The starting design was a 74-residue minibinder of three helices, set against a secretion system C-terminal sorting domain-containing protein from Prevotellaceae. Every structure and outcome described here was computed, and none was measured.

Target sequence: MKKIFTIATALVCSIMANAQTLTFKHDGNVIPNGGEIVVSTYDETMMEVGILQFTPHIKLNGTEAASKDNPVTVQVEHLDGETLELCAFGACMPYKQVVSATATTADMGTGLPANTDTDIQLHSSWIMDKTIATSKCKVSAWYGDDASKAISFILYMSNDPEVVAGIDHVTADGTIALNGRTLNYSFPTAAAHTFEMYTMDGKKANSVVLNGNGAVSLDGLAKGMYIYTIKNGKETVSGKVVLK

Starting binder: SAAEELNRRQALELEREFDERYANRDPDGDERDLVDIIVRARRLQEYLDGDMRRRMERLFRRAKRVLRRILRRR

Predicted structure:
């Protein structure tokens, strides 16, 4: 009985190892299928003429190269905000509702080579007039002609403080994350961590010691952008966060 | 290649649109379309070479000057 199960397991693993797989990434991080990301970086060189432009670089990686018999399609579907332009596989295409780009070769730049992060540029442009800008789209990719097998994610391109991502840290000592206005933390084996928040003009807005596992409400703080620090006596982590 | 031909066609269309709508007229209410021309002319420079790239560089500079003029009047 053990020998039979061992043989069957090895065969299943071998079959699964031959499956073609697509993966989206942003900033070196895998985007889970069905997930979503927020991009708030923009092109500062366009601001001199009153244009706010988001230009995220999404990477597409496939375990097999694209070919004429097994092409790779990227599709972008507009969901909200200003229309987007897609630059993929060596060409740029504006659209209003939906656009697709297809790679049919393994060529660098114009195709999809195997096991290579290939750049997919998406951008949204706005006239700067003090308006909060948020664009939303769905990005999908698939091999061949079966879109039902696509991987996909939701992309927000936004300067809205209420959309911009909060705190999410994973360290050797544990985790700390902001969900809404609740700071969730887990430091089961580490010394106490001091979490502090400062207004952008440098005034301390909050200071709390985090021990073990728990949650802290930030409901007492005004909406806005803050600088935070997390200290444990050996290292300090800092960043920016928007309370919504 | 097909990608190169698509980029060249789009660049020519963009140049024609700018010349027809913005080069010698008083632009009113067309700021959004002009922003699209600026953004696309800059981006297409990364995908074009030779004469067409130089033409997109010039279009980018010309279109920016027009937008600055429009926004300054506000």
């Amino acid at each position: 009985m053990k020998k039979i199960f061992t043989i069957a397991t090895a065969l299943v693993c071998s079959i699964m190892a031959n499956a073609q797989t697509l993966t989206f990434k942003h900033d070196g991080n895998v985007i889970p299928n069905g997930g979503e990301i927020v991009v708030s970086t923009y092109d500062e060189t366009m601001m001199e003429v009153g244009i706010l432009q988001f230009t995220p670089h999404i990477k597409l990686n496939g375990t097999e190269a694209a070919s004429k018999d097994n092409p790779v399609t990227v599709q972008v579907e507009h969901l909200d905000g200003e229309t987007l332009e897609l630059c993929a596989f060596g060409a740029c295409m504006p659209y209003k509702q939906v656009v697709s780009a297809t790679a049919t070769t393994a060529d660098m730049g114009t195709g999809l080579p195997a096991n290579t992060d290939t750049d997919i540029q998406l951008h949204s442009s706005w006239i700067m007039d003090k308006t909060i800008a948020t664009s939303k789209c769905k990005v999908s990719a698939w091999y061949g002609d079966d879109a039902s097998k696509a991987i996909s994610f939701i992309l927000y391109m936004s300067n809205d403080p209420e959309v911009v991502a909060g705190i999410d840290h994973v360290t050797a000592d544990g985790t700390i994350a902001l969900n809404g206005r609740t700071l969730n933390y887990s430091f089961p084996t580490a010394a106490a961590h001091t979490f502090e928040m400062y207004t952008m003009d440098g005034k301390k807005a909050n200071s709390v010691v985090l021990n073990g596992n728990g949650a802290v409400s930030l409901d007492g703080l005004a909406k806005g952008m803050y600088i935070y620090t997390i200290k444990n006596g050996k290292e300090t982590v800092s960043g920016k966060v928007v309370l919504k | 290649s097909a990608a190169e031909e698509l980029n060249r066609r789009q660049a020519l269309e963009l140049e024609r649109e700018f010349d027809e709508r913005y080069a010698n007229r008083d632009p009113d209410g067309d700021e959004r379309d002009l922003v699209d021309i600026i953004v696309r002319a800059r981006r297409l420079q990364e995908y074009l070479d030779g004469d067409m790239r130089r033409r997109m560089e010039r279009l980018f500079r010309r279109a920016k000057r027009v937008l600055r003029r429009i926004l300054r009047r506000r």

The binder's first helix lay along target residues G90 to M93, with N7 and Q10 hydrogen bonding to the backbone there. The second supplied most of the interface: its arginines paired with acidic target residues, V35 and I38 leaned on target I51, and R43 and Y47 covered target C87 and C92. The third rested against target M46, V49 and I51. Each round of swaps was made on the best design so far, the baseline.

Round one made four swaps in the second helix: R32Q, D33E, D36Y and V39A. R32 had a salt bridge to target E82 and a hydrogen bond to the S125 backbone, V39 touched target Q53, and neither aspartate had a steady partner. Predicted affinity rose, and this became the baseline. Q32 bonded to the backbone of target S125 and I127, E33 paired with target K96, and Y36 lay against target T83 and L84 while bonding to E82. A39 only grazed the surface. Putting two idle positions to work probably helped, though no swap could be credited alone.

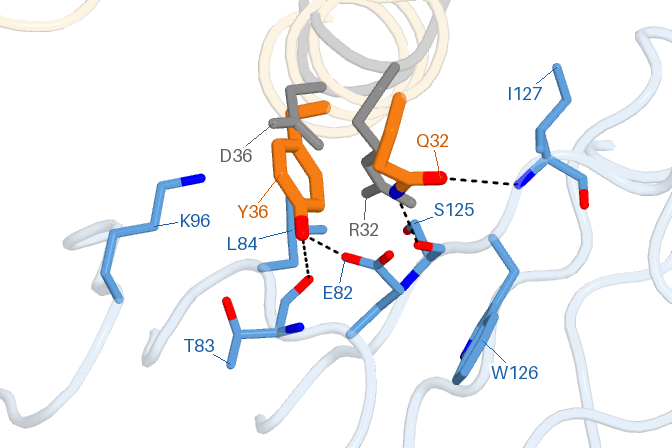
R32Q and D36Y near target E82, T83, L84 and S125, with old side chains gray, new ones orange and target residues blue. Only one of the repeated predictions is pictured each time, with dashes for its possible hydrogen bonds; a bond that most other predictions lack is treated as absent in the text.

Round two combined E33Y, V35H, Y36H and R68A. E33 and Y36 held their newly made contacts, V35 nestled among target I51, S125, W126 and I127, and R68 in the third helix just brushed target V49. The result was inferior by the score. Positions 33, 36 and 68 had no steady partners, H35 kept only the target isoleucines, and binder Q32 lost its hold. The swaps seemed to undo much of the previous gain.

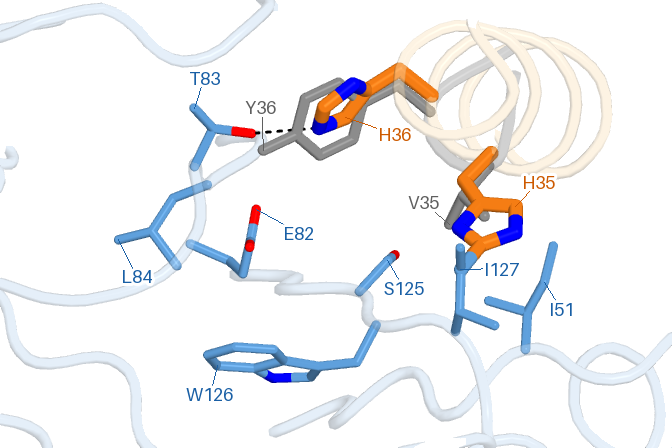
V35H and Y36H beside target I51, E82, T83 and I127.

Round three tried E33Q and Y36R, replacing the partner of target K96 and the ring on target T83 and L84. The modelled interface deteriorated badly, and the binder could not be placed with confidence. Removing an acid and adding a positive charge near a target lysine may have compounded the loss of the ring.

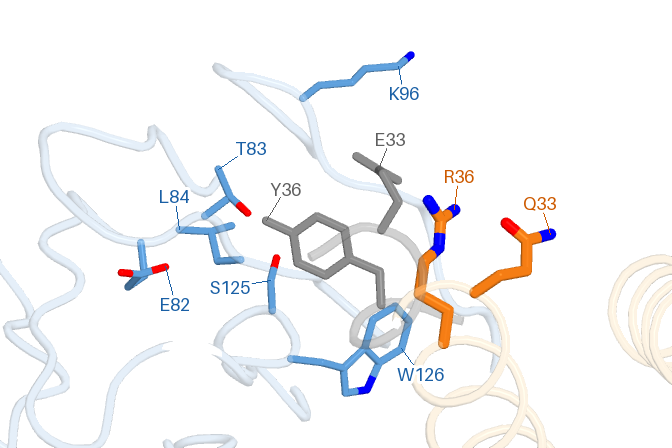
Y36R and E33Q with target E82, T83, L84 and K96.

In round four, the first helix received A3R and N7Y. A3 had touched target G90, while N7 bonded to the backbone of target G90 and C92 and rested on A91. The pair was predicted to be harmful. R3 picked up a bond to G90, but Y7 kept only the one to C92, and binder Y47 slipped off target C87 and G90. Asparagine's compact amide can both donate and accept hydrogen bonds, which plausibly suited this backbone better than a bulky ring.

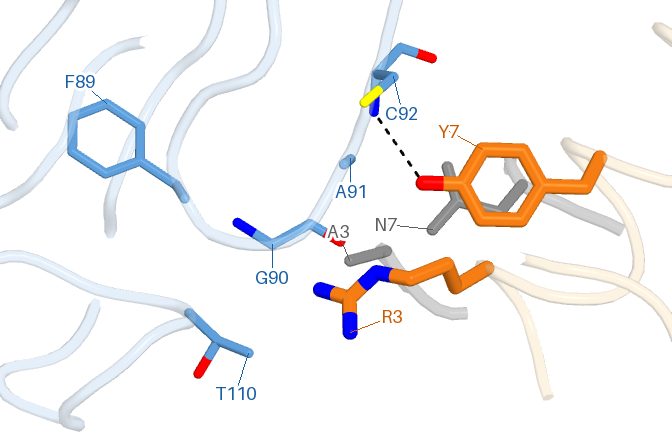
N7Y and A3R alongside target G90, A91 and C92.

Round five tested Q10D, changing the first-helix glutamine that bonded to the backbone of target C92. Predicted affinity fell sharply, and no reliable arrangement emerged. Aspartate is shorter, charged and unable to donate a side-chain hydrogen bond, any of which could have mattered.

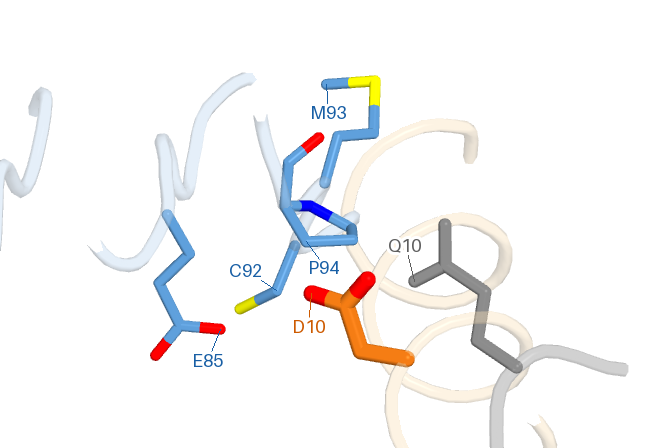
Q10D laid onto the earlier design's pose, near target E85, C92, M93 and P94.

Round six paired L6N with N7W. L6 had rested on target M93, next to N7's bonds to the target backbone. This variant was far inferior by the score, with its position on the target left uncertain. It probably suffered from giving up both a greasy contact and a well-placed amide.

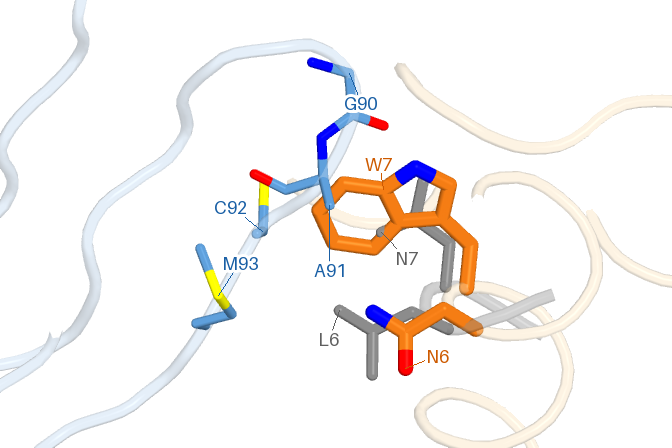
N7W and L6N superimposed on the earlier pose, with target G90 through M93.

Round seven introduced L67N in the third helix, where the leucine touched target I51. The swap was predicted to be harmless, with no real gain, so the baseline stayed. N67 bonded to the backbone of target V49, while elsewhere binder Y47 lost its bond to target Q121 and binder R43 gained a salt bridge to target E85. The gains and losses apparently balanced.

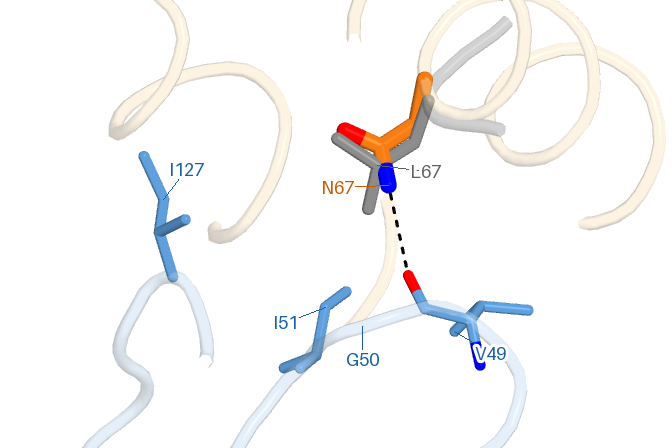
L67N next to target V49, G50, I51 and I127.

Round eight changed the second helix with V35Q, I38V, R40G and Y47F. V35 and I38 had shared target I51, R40 paired with target E85 and touched L84 and P94, and Y47 covered target C87, G90 and C92 while bonding to Q121. The modelled interface deteriorated severely. V38 and F47 preserved their packing, but the Q121 bond vanished, G40 made no steady contact, Q35 lost target S125 and W126, and binder Q32 came loose. Glycine, which removed a salt bridge and tends to weaken helices, was one suspect, and the polar residue at 35 was another.

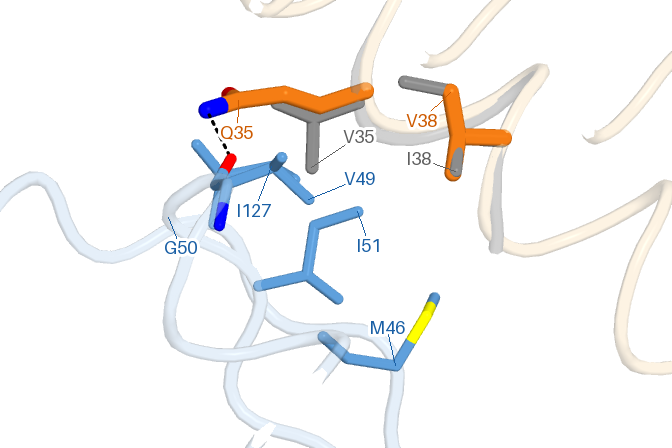
V35Q and I38V near target I51 and I127, with the old binder laid onto the new pose.

Round nine brought P27I, in a loop, and I37F, in the second helix. Neither original residue had steady contact with the target. The pair was predicted to be helpful and joined the baseline. The new side chains had no steady target contact either. Elsewhere, binder Q10, Y36 and R43 gained contacts with target M93, P94 and E85, respectively, while the tyrosine bonds to target E82 and Q121 disappeared. The contacts did not clearly explain the gain, though a subtle change in the binder's own shape was possible.

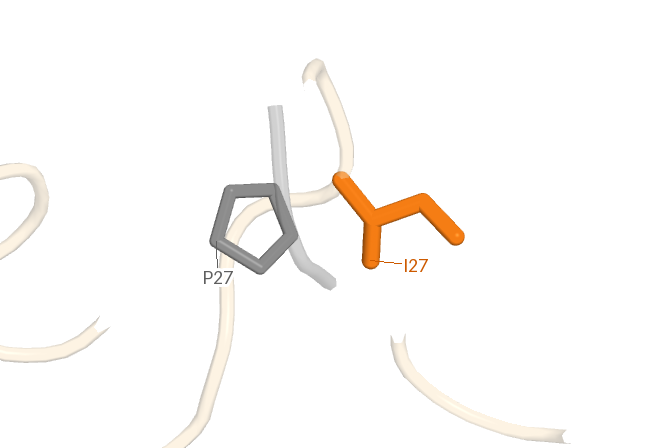
P27I, with no target residue close enough to be drawn.

Round ten tried Q10K on a glutamine that now lay against target M93. Predicted affinity fell steeply, and the binder found no convincing placement. Since aspartate had also fared badly, this spot seemed to disfavor charge of either sign.

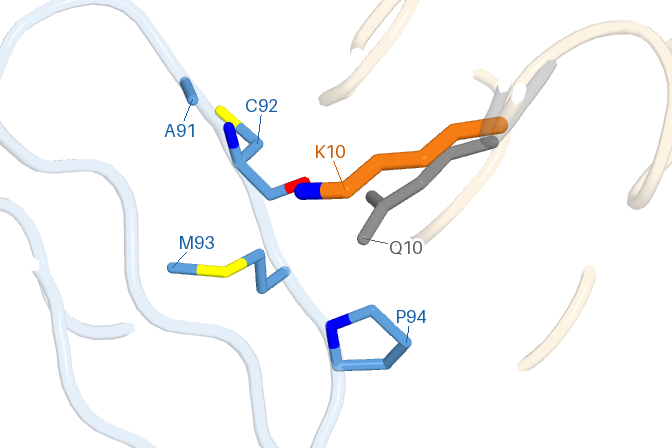
Q10K overlaid on the earlier pose, beside target A91, C92, M93 and P94.

Round eleven combined Q10L, E31V, A39I and R43S. Q10 touched target M93, E31 sat near the like-charged target D129, and A39 skimmed target M46, Q53 and S125. R43 bonded to target Q53, paired with E85 and pressed against C87, C92 and H123. The set was predicted to be very harmful. V31 found target M128, but L10 had no steady partner, I39 made only glancing contact, and S43 managed just a hydrogen bond to E85. Losing the arginine's network was a likely cause, though it was not tested alone.

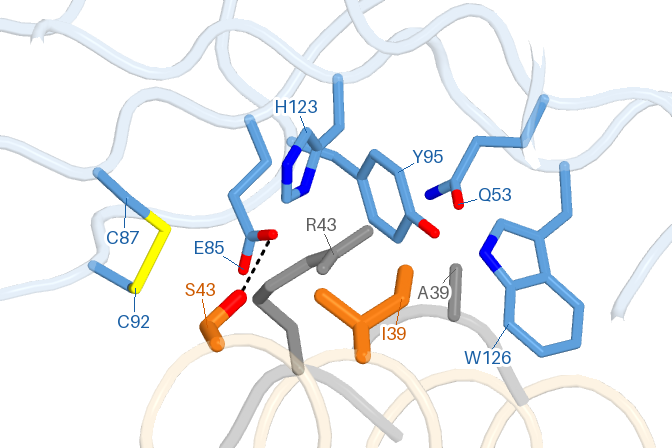
R43S and A39I among target Q53, E85, C87, C92 and H123.

Round twelve made the single swap A39Y, midway along the second helix, where alanine lightly met target M46, Q53 and S125. The design was far inferior by the score, and no trustworthy complex was obtained. There was probably too little room for a large ring.

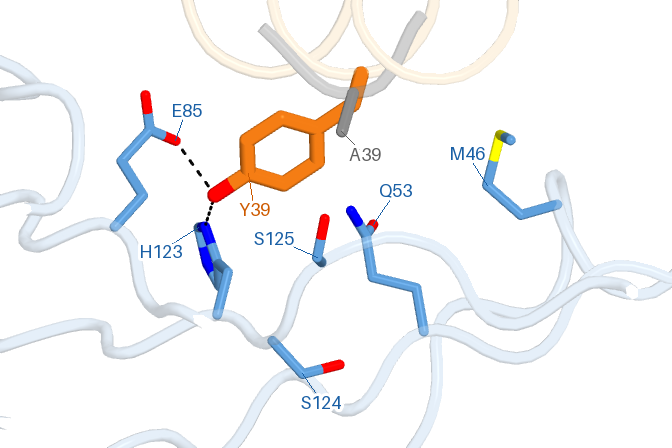
A39Y with target M46, Q53, E85, H123 and S125.

Round thirteen restored a starting residue through Y36D. The tyrosine had been lying on target T83 and P94. Predicted affinity fell. D36 touched target L84 but sat close to the negative E82, and binder R40 lost its salt bridge to target E85. This isolated one of the first round's swaps, suggesting that tyrosine helped by supplying a broad packing surface without charge repulsion.

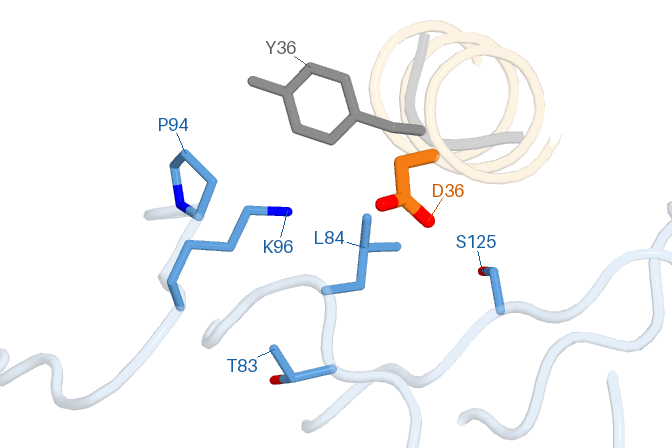
Y36D near target T83, L84, P94 and K96.

Round fourteen bundled A3L, L6E, N7Q and Q32N. The first three positions had lined target G90 to M93, while Q32 touched target E82 and bonded to T83 and the backbone of S125 and I127. The modelled interface deteriorated greatly, leaving no dependable pose. Both amide swaps preserved chemistry but altered reach, which may have broken backbone bonds, although the other swaps could equally have been responsible.

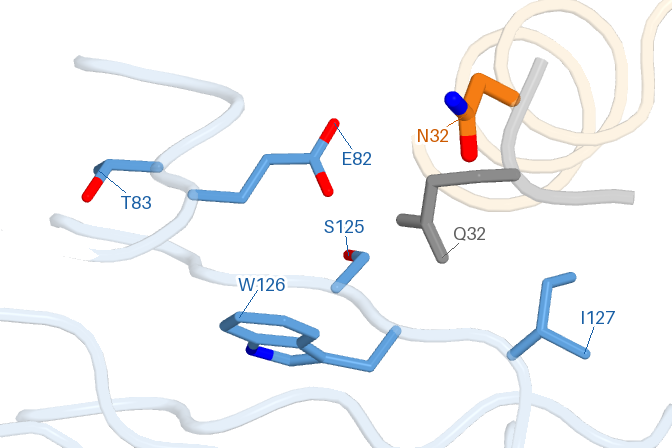
Q32N beside target E82, T83, S125 and I127.

Round fifteen tested I38T, at a second-helix position resting on target I51. The variant was superior by the score and became the baseline. T38 kept that contact, binder L67 shifted from target I127 to I51, and binder R42 lost a bond to target T45. Threonine is branched like isoleucine but smaller, so it may have let the helices settle more comfortably around I51.

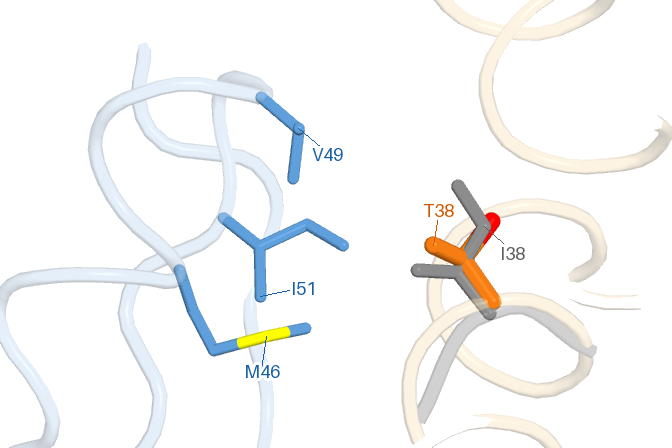
I38T with target M46, V49 and I51.

Round sixteen applied Q10K to this new baseline, in which the glutamine only brushed target C92, M93 and P94. It was predicted to be strongly harmful, and again the binder could not be positioned reliably. Even a lightly engaged residue could apparently occupy a spot unsuited to a long, charged replacement.

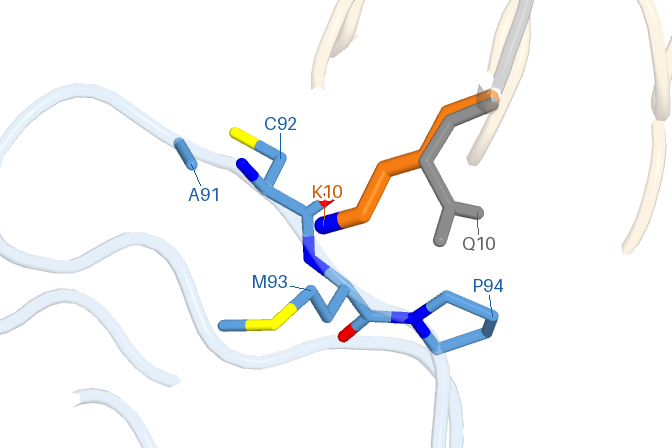
Q10K placed on the earlier design's pose, near target C92, M93 and P94.

The best design overall came from round fifteen and carried P27I, R32Q, D33E, D36Y, I37F, I38T and V39A. It was far superior to the start by the score, and its interface was predicted with confidence.

Final binder: SAAEELNRRQALELEREFDERYANRDIDGDEQELVYFTARARRLQEYLDGDMRRRMERLFRRAKRVLRRILRRR

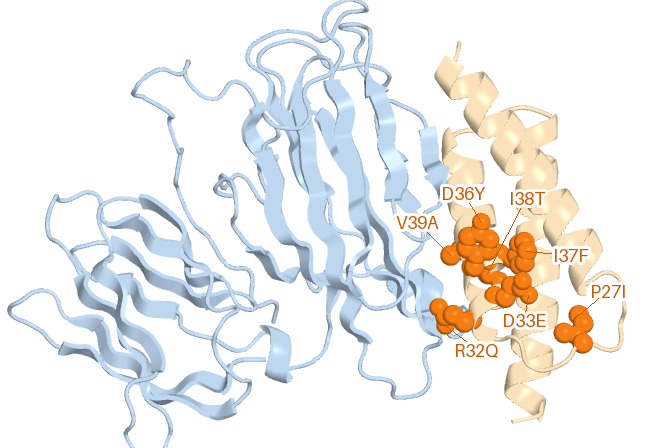
The whole final complex, with the target pale blue, the binder pale orange and side chains that differ from the start as orange spheres.

For this target, the predictions favored a binder anchored by its second helix. That meant arginines at 40 and 43 to meet target E85, an aromatic ring at 47 over target C87 and C92, and tyrosine at 36 against target P94. They also favored compact side chains: valine at 35 and threonine at 38 beside target I51, and alanine at 39. On either side, the binder amides N7 and Q32 held the target's backbone, and binder L6 covered target M93. The third helix added packing on target V49, I51 and I127, with position 67 accepting either leucine or asparagine.

The clearest things to avoid were a charge at binder position 10, a large ring at 39 and aspartate at 36. On the less direct evidence of combined swaps, the predictions also favored keeping bulky rings out of position 7 and leaving R40 and R43 intact.